# Editing a nanobody against a bacterial ester cyclase

Target, a bacterial ester cyclase: MPTNVELIKSAVEAMNSRQLDRLVELFAPDMVRHDLAGAWPDVAGEQLSDLLGELFRGVPDLHINLLDVFGDGDRVASRIVFEGTHQGPLFGREGTGRRIAVNQLNIYRVADGKLAESWQLPDVAGFLSQIGG

Starting nanobody, numbered sequentially along the chain: QVQLQESGGGLVQAGDSLRLSCAASGRLAFLRNLGWFRQAPGKEREFVAASVGNGVYADSVKGRFTISRNNAKNTVYLQMNSLKPEDTAVYYCVAMTLVVLAGVRDPGVVDYWGQGTQVTVSS

Predicted complex (target, then binder):
């Protein structure tokens, strides 16, 4: 069985290769994403697929750099930078054409080999600074 | 575009309770934080509450008002208990993408405003 850390690595690989059906298979059906930056409300279930679609529309060339990942029990922590070109709506701001590199800290809860819950903290203030506002 | 439809306003007595509702619709409405601002006669619009975490509240309503959200319906509720005459105002449902603790009270963080619903609290 893959470790919980390997599950997160697989999720990042699926994001970077645009294999969204593979990515969604890693989620529990009722997975909940909590946005700790307060930029978005909590989303769950089918809304997660919609969120991913909007993320790729906002940053079509998105790439995630997985900088740190470690687990303890049913929890996995990760530190990432997602980067790309701000071409469409992201965090409530229309595309500016600027290059962005946004730090993000995440904690995941794993259940039955699936991502069941996440607490994600994107650096929205850093994003706003990079796009001029 | 996000549309906001408020309901539940009215005339009540001091000490009464009232529950406001606001349904958000439109593309990407599920990605907007929802909340309430209010405007008393002759005053500026002021922050009341935002549905973020366990709720963020203005000091003047903390302990009396409770905000909640049904994510499946994209609907936010404001339960207003122990109403006072100074709560008399037009209450606006608001949609925000960014809620920064220091900035949540600034009307400039609001992306969309509802048309407002009147709450009148008589002595």

All structures and binding outcomes here came from computed predictions, not measurements.

## 1. Leu31→Asn/Arg32→Gly/Thr97→Ser

The starting design was the first reference. In its CDR1 loop, Leu31 lay against target Trp40 and Leu51, and Arg32 grazed target Pro41. In CDR3, Thr97 rested on target Phe91 and Gly92.

The variant was predicted to impair binding severely, and no reliable pose emerged. Putting a polar amide against two hydrophobic side chains may have been costly, though glycine could also have loosened the loop.

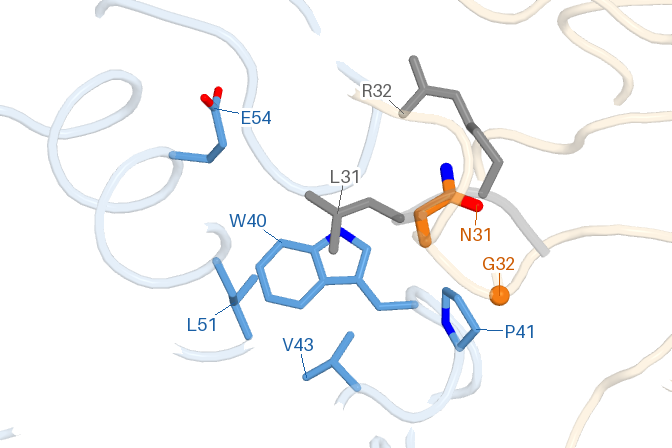
Leu31→Asn/Arg32→Gly overlaid on the reference pose near target Trp40, Pro41 and Leu51, with old side chains gray, new ones orange and target residues blue. Here and below, any dashes link polar atoms that lie close in one sampled model; the text follows the consensus of the predictions, so the two can differ.

## 2. Phe30→Leu/Val52→Leu/Thr97→Glu

Binder Phe30 covered target Val43, Gln47, Asp50 and Leu51. Val52, in CDR2, brushed target Gly38, while Thr97 met Phe91 and Gly92.

Predicted binding fell sharply, leaving the nanobody's position uncertain. Leucine lacks phenylalanine's broad, flat face, and glutamate would bring a charge beside the target's Phe91 ring. Either could have contributed.

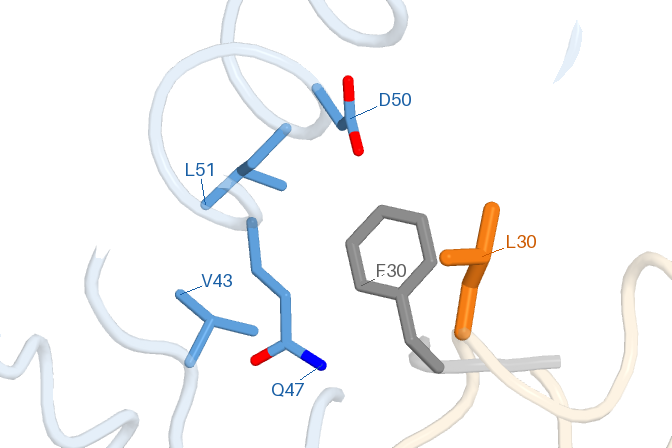
Phe30→Leu overlaid on the reference pose, with target Val43, Gln47, Asp50 and Leu51.

## 3. Tyr57→Ile/Leu98→Phe/Leu101→Val

Of these binder residues, only Leu98 in CDR3 made a consistent contact, with target Leu128. Tyr57 in CDR2 and Leu101 in CDR3 had none.

Together, the edits were predicted to impair binding greatly, and the complex could not be modelled with confidence. A rigid ring may have been too bulky at position 98, although the other edits could have altered loop shape.

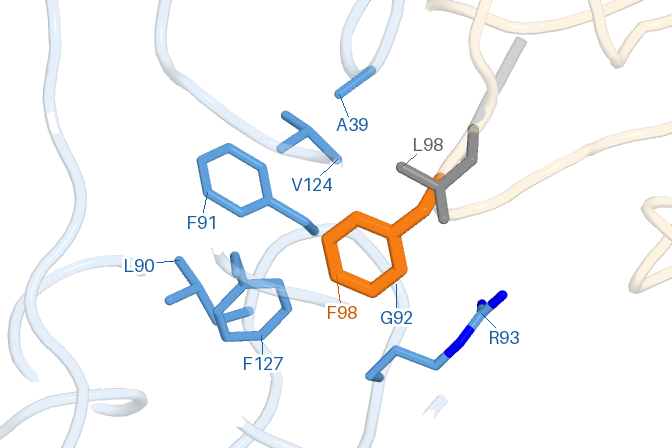
Leu98→Phe overlaid on the reference pose, among target Ala39, Phe91, Arg93 and Val124.

## 4. Arg27→Asp/Leu28→Val/Phe30→Ser

In CDR1, Arg27 formed a salt bridge with target Glu54, despite lying near the positive Arg57. Binder Leu28 also leaned on Glu54, and Phe30 spanned the target's Val43 and Leu51 patch.

A large predicted loss of binding followed, with no dependable pose. Aspartate would probably repel Glu54, and serine could replace little of the surface the ring had covered.

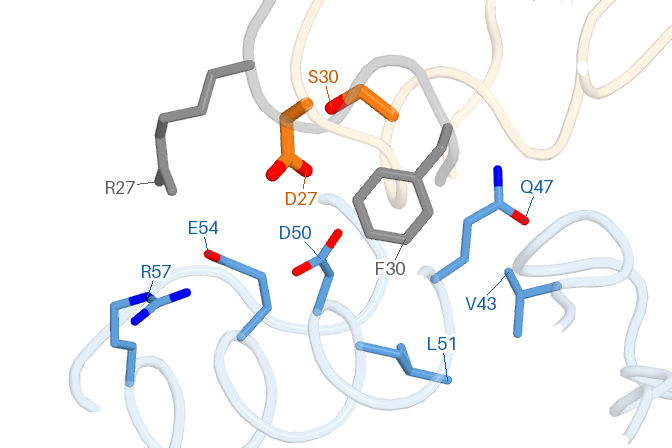
Arg27→Asp/Phe30→Ser overlaid on the reference pose, with target Val43, Leu51, Glu54 and Arg57.

## 5. Leu28→His/Asn33→His/Leu98→Val

Binder Asn33, in CDR1, hydrogen-bonded to the backbone of target Gly38. Leu28 touched target Glu54, and Leu98 touched target Leu128.

This combination was predicted to impair binding heavily and gave no trustworthy placement. Histidine can form hydrogen bonds, but its ring holds the polar atoms differently from asparagine, so the backbone bond may have been lost.

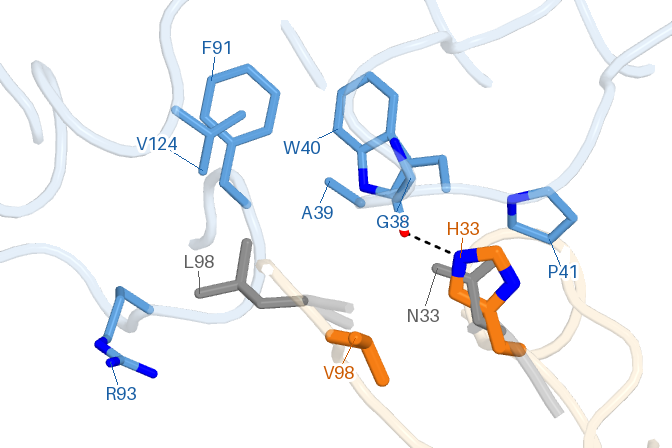
Asn33→His/Leu98→Val, shown with target Gly38, Ala39, Trp40 and Val124.

## 6. Arg32→Tyr/Leu101→Val/Asp106→Asn

Binder Arg32 only skimmed target Pro41. Neither Leu101 nor Asp106, both in CDR3, had a lasting target contact.

The variant was predicted to improve binding and became the reference. Tyr32 still skimmed Pro41, Val101 lightly met target Leu128, and Asn106 made no steady contact. Binder Leu31 also gained a contact with target Glu54. These small changes did not clearly explain the gain. Leu101→Val had also been part of variant 3, so it did not guarantee improvement.

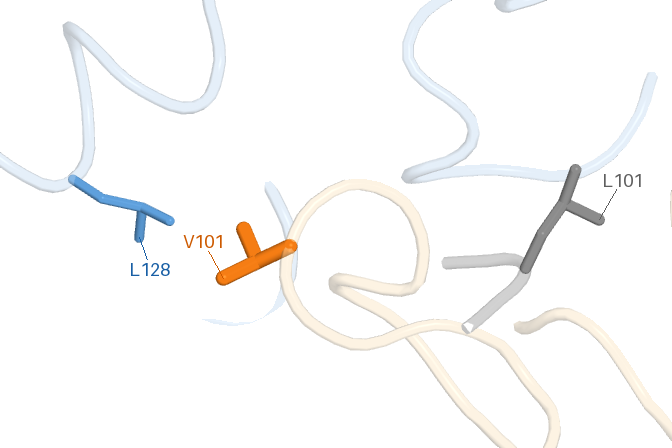
Leu101→Val beside target Leu128, with the old binder overlaid on the new pose.

## 7. Arg27→Ser/Leu28→Phe/Leu31→Tyr

In the new reference, all three binder residues met target Glu54, Arg27 through its salt bridge. Leu28 also touched target Pro89, and Leu31 lay on Trp40 and Leu51.

Binding was predicted to suffer badly, and the pose became unreliable. Serine gave up the charge pairing, while two aromatic rings may have crowded spaces that accommodated leucine.

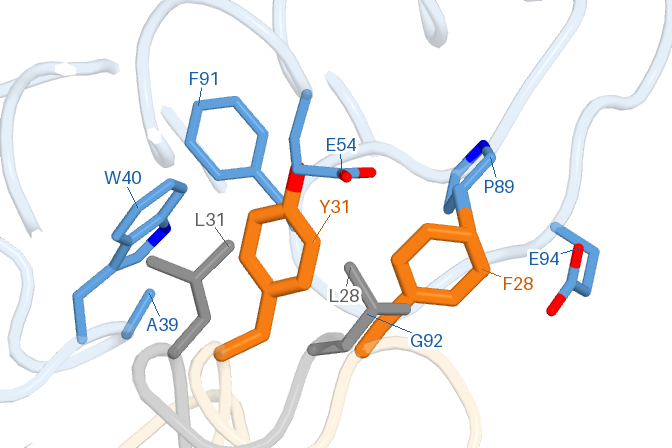
Leu28→Phe/Leu31→Tyr, shown with target Trp40, Glu54, Pro89 and Phe91.

## 8. Leu28→Trp/Phe30→Pro/Tyr32→Ile

Binder Leu28 sat against target Glu54 and Pro89, and Tyr32 grazed Pro41. Phe30 now reached target Glu54 as well as Val43, Gln47, Asp50 and Leu51.

The edits were predicted to impair binding drastically, with no credible pose. Proline removed the broad aromatic surface and restricts the backbone, so it may have distorted CDR1 just as tryptophan demanded more room.

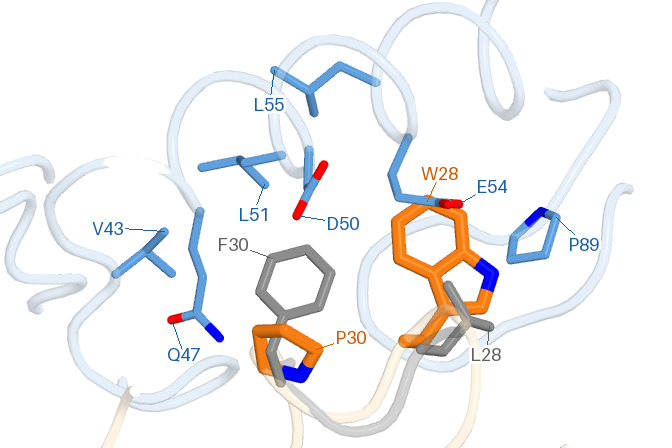
Leu28→Trp/Phe30→Pro overlaid on the reference pose, with target Val43, Leu51, Glu54 and Pro89.

## 9. Leu31→Gln/Asn33→Thr/Leu98→Pro

Binder Leu31 contacted target Trp40, Leu51 and Glu54, while Asn33 bonded to the Gly38 backbone. Leu98 lay against target Arg93 and Leu128.

Modelled binding dropped steeply, and no pose was convincing. Glutamine put another polar group at a largely hydrophobic site, and threonine may have been too short for the backbone bond. Proline's own effect could not be separated from theirs.

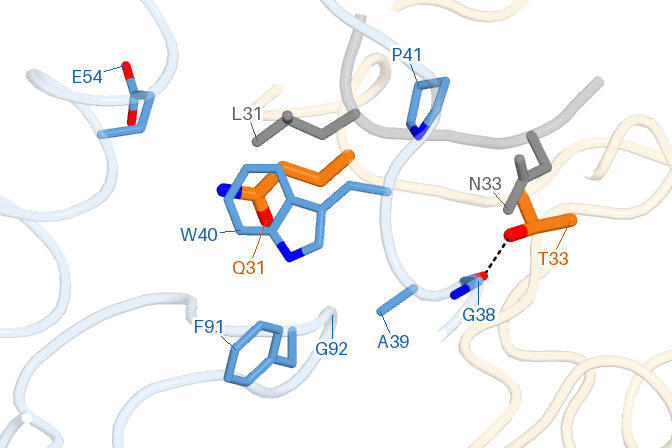
Leu31→Gln/Asn33→Thr, shown with target Gly38, Trp40, Glu54 and Phe91.

## 10. Leu28→Met/Phe30→His/Asn33→Leu

In CDR1, Leu28 touched target Glu54 and Pro89, Phe30 covered the surface around target Val43 and Leu51, and Asn33 bonded to target Gly38.

The variant was predicted to impair binding, though it retained a pose. Met28 met target Asp50 and Glu54. His30 touched Gln47 and hydrogen-bonded to Asp50 but lost Val43, Leu51 and Glu54. Leu33 rested on target Trp40 and Pro41 without the backbone bond. The new contacts apparently did not repay the lost ones.

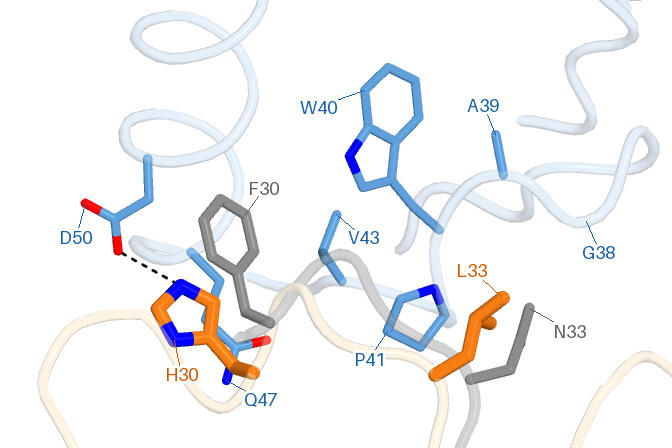
Phe30→His/Asn33→Leu, shown with target Trp40, Pro41, Gln47 and Asp50.

## 11. Arg27→Phe/Tyr32→Glu/Asn33→Pro

Binder Arg27 paired with target Glu54, Tyr32 brushed Pro41, and Asn33 bonded to the Gly38 backbone.

The prediction was for greatly impaired binding, without a well-defined complex. Phenylalanine cannot form a salt bridge and proline cannot donate a hydrogen bond, so two likely polar anchors were removed at once.

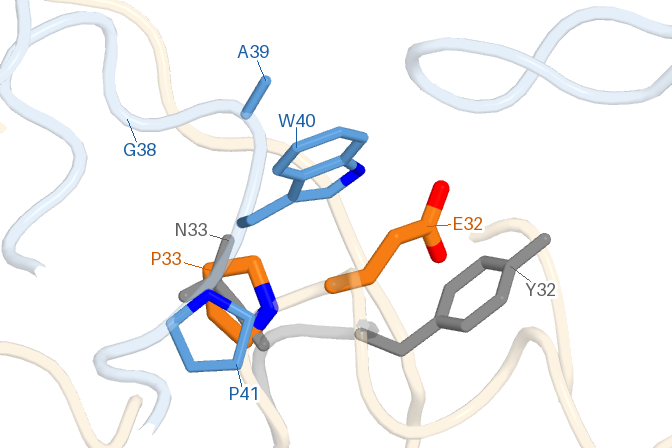
Tyr32→Glu/Asn33→Pro overlaid on the reference pose, with target Gly38, Ala39, Trp40 and Pro41.

## 12. Leu28→Ile/Phe30→Tyr/Leu31→Ile

These binder residues lined the target helix bearing Leu51 and Glu54. Leu28 also reached target Pro89, Phe30 reached Val43, and Leu31 reached Trp40.

Although chemically conservative, the edits were predicted to impair binding severely, and the pose was uncertain. Isoleucine branches closer to the backbone than leucine, and tyrosine adds a hydroxyl, suggesting that shape mattered alongside hydrophobicity.

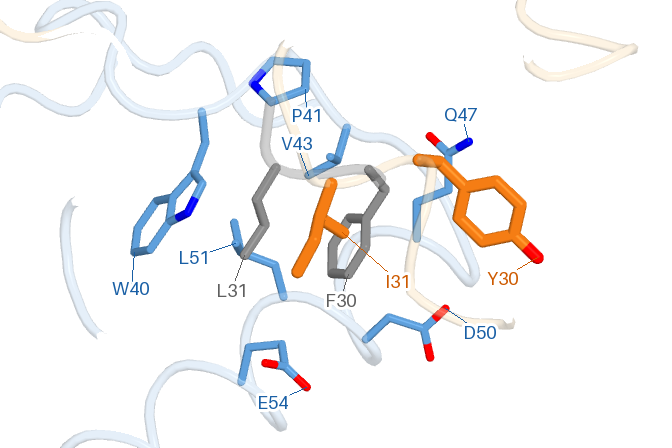
Phe30→Tyr/Leu31→Ile, shown with target Trp40, Val43, Asp50 and Leu51.

## 13. Leu28→Pro/Phe30→Trp/Tyr32→Trp

Binder Leu28 leaned on target Glu54 and Pro89, Phe30 lay across Val43 and the adjacent helix, and Tyr32 lightly touched Pro41.

Predicted binding was much weaker, with no secure placement. Tryptophan kept position 30 aromatic but may have been too large, and proline could have bent CDR1 out of shape.

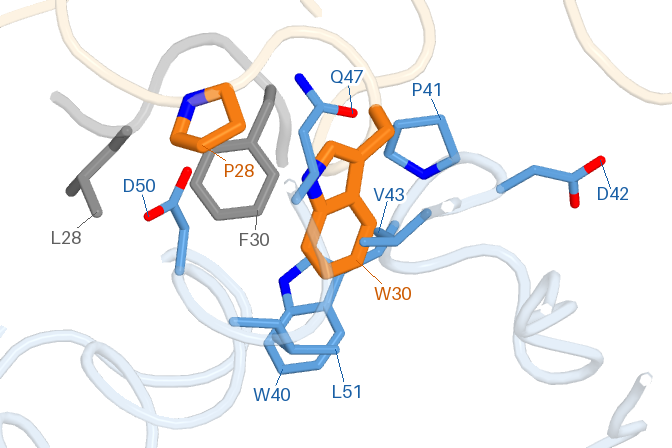
Leu28→Pro/Phe30→Trp overlaid on the reference pose, with target Val43, Gln47, Asp50 and Leu51.

## 14. Arg27→Gln/Tyr32→Trp/Asn33→Arg

Binder Arg27 supplied the salt bridge to target Glu54 and Asn33 the bond to target Gly38, while Tyr32 skimmed Pro41.

These edits were predicted to impair binding strongly and yielded no reliable complex. Glutamine removed the charge that complemented Glu54, and arginine was probably too long to reproduce asparagine's backbone bond.

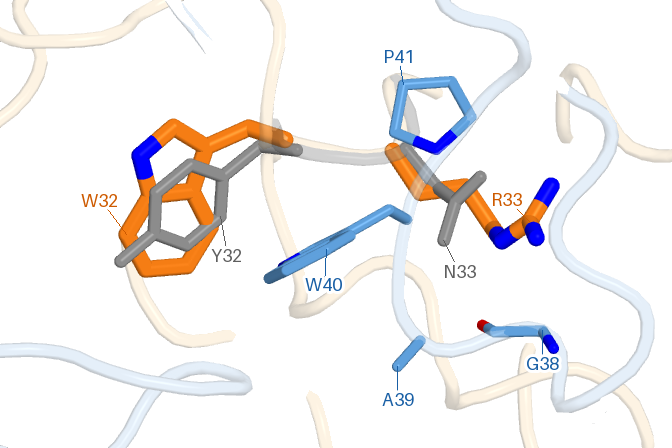
Tyr32→Trp/Asn33→Arg overlaid on the reference pose, with target Gly38, Ala39, Trp40 and Pro41.

## 15. Phe30→Tyr/Tyr32→Phe/Val99→Ile

Binder Phe30 covered the target's Val43 and Leu51 patch, and Tyr32 grazed Pro41. In CDR3, Val99 rested against target Gly38.

Small as the edits were, predicted binding declined sharply and the pose was left unresolved. Phe30→Tyr had also appeared in variant 12, hinting that its hydroxyl fitted poorly, although neither variant isolated it.

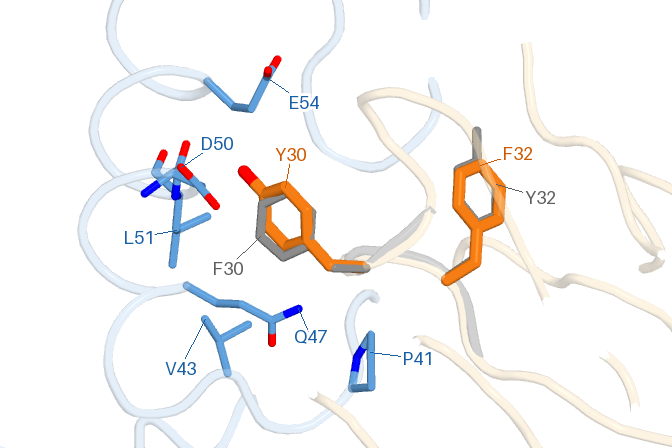
Phe30→Tyr/Tyr32→Phe overlaid on the reference pose, with target Pro41, Val43, Asp50 and Leu51.

## 16. Leu28→Ile/Leu31→Val/Val100→Met

Binder Leu28 touched target Glu54 and Pro89, and Leu31 touched Trp40, Leu51 and Glu54. Val100, in CDR3, lay against target Ala37.

The variant was predicted to impair binding by a wide margin, with no dependable pose. As in variant 12, both leucines gave way to side chains that branch near the backbone and may have fitted poorly. Methionine's contribution remained unclear.

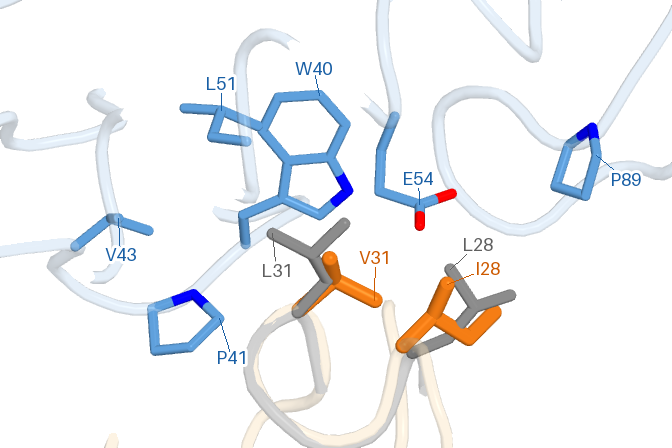
Leu28→Ile/Leu31→Val overlaid on the reference pose, with target Trp40, Leu51, Glu54 and Pro89.

## 17. Leu98→Pro/Val100→Leu/Gly103→Glu

In CDR3, Leu98 contacted target Arg93 and Leu128, Val100 contacted target Ala37, and Gly103 had no steady partner.

This variant was predicted to improve binding greatly and became the reference. Pro98 nestled against target Ala39, Trp40, Val124 and Leu128. Leu100 reached the helix bearing Val124, Ala125 and Leu128, while Glu103 made no consistent contact. Elsewhere, binder Thr97 gained a hydrogen bond to target Trp40 but lost Gly92, Leu31 exchanged Glu54 for Phe91, and Val52 settled against Gly38.

Proline may have stiffened CDR3 in a useful shape while leucine extended its hydrophobic contact, though no edit could be credited alone. Leu98→Pro had also been in variant 9, where the accompanying CDR1 edits may have masked any benefit.

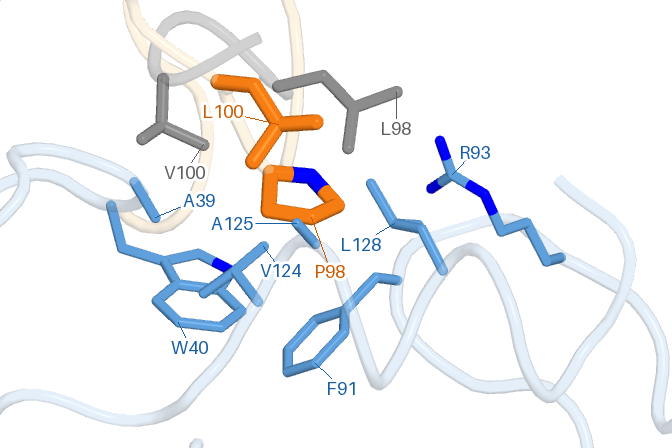
Leu98→Pro/Val100→Leu, shown with target Ala39, Trp40, Val124, Ala125 and Leu128.

## 18. Arg27→Gln/Asn33→Phe/Val99→Leu

Binder Arg27 still paired with target Glu54. Asn33 now hydrogen-bonded to the backbones of target Gly38 and Ala39 and lay against Trp40 and Pro41. Val99 shared a backbone-to-backbone hydrogen bond with Ala39.

The edits were predicted to impair binding severely, and the pose shifted. Gln27 had no steady contact, Phe33 covered target Gly38 through Pro41 without hydrogen bonds, and Leu99 met Leu128 instead of bonding to Ala39. The binder's new Leu31, Val52 and Thr97 interactions from variant 17 also disappeared. Nonpolar contact apparently could not replace the polar bonds that positioned the loops.

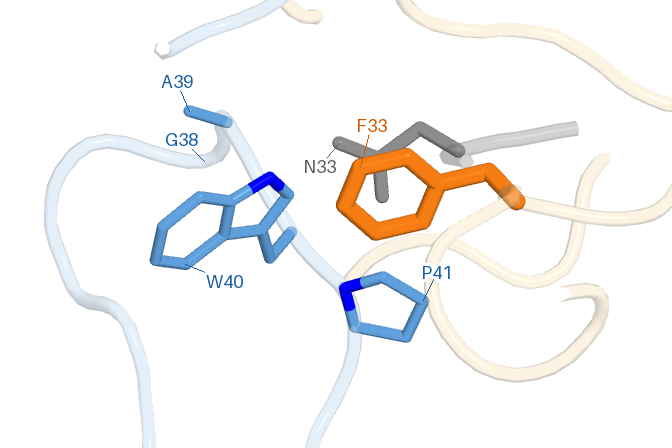
Asn33→Phe, shown with target Gly38, Ala39, Trp40 and Pro41.

## The resulting design

Variant 17 was the best overall, with a confidently modelled interface and far better predicted binding than the start. It carried Arg32→Tyr/Leu101→Val/Asp106→Asn from variant 6, plus Leu98→Pro/Val100→Leu/Gly103→Glu.

Final sequence: QVQLQESGGGLVQAGDSLRLSCAASGRLAFLYNLGWFRQAPGKEREFVAASVGNGVYADSVKGRFTISRNNAKNTVYLQMNSLKPEDTAVYYCVAMTPVLVAEVRNPGVVDYWGQGTQVTVSS

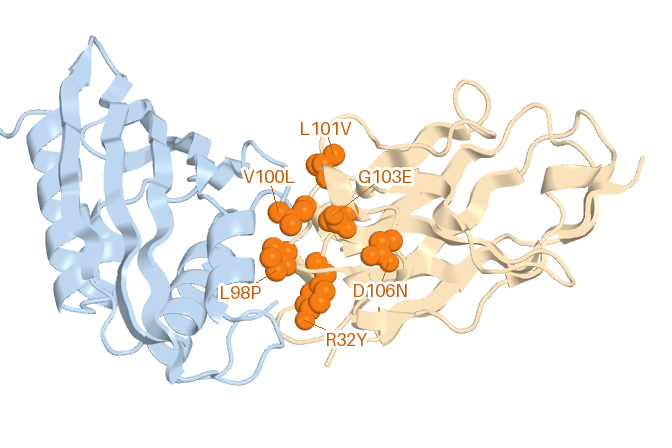
The final complex, with the target pale blue, the binder pale orange and side chains that differ from the start as orange spheres.

## What the target wants from a binder

Along the target's Gln47 to Arg57 helix and neighboring loops, the predictions favored the original CDR1 contacts. These were a positive Arg27 and a leucine at 28 against Glu54, an unsubstituted Phe30 ring over Val43, Gln47 and Asp50, and a hydrophobic Leu31 against Trp40, Leu51 and Phe91.

At the target's Gly38 to Pro41 loop, they favored small hydrogen-bonding partners: the binder's Asn33 amide, Thr97 beside Trp40, and the Val99 backbone. Binder Val52 and framework Arg69 added packing. At the helix bearing target Val124 and Leu128, they favored nonpolar CDR3 residues, with compact Pro98 and longer Leu100 together.

The predictions argued against losing the salt bridge, trading backbone hydrogen bonds for bulk, or changing the shape or polarity of binder positions 28, 30 and 31, even conservatively. Because edits always came in groups, these preferences remained inferences. Both predicted gains kept those CDR1 anchors intact and included edits to CDR3.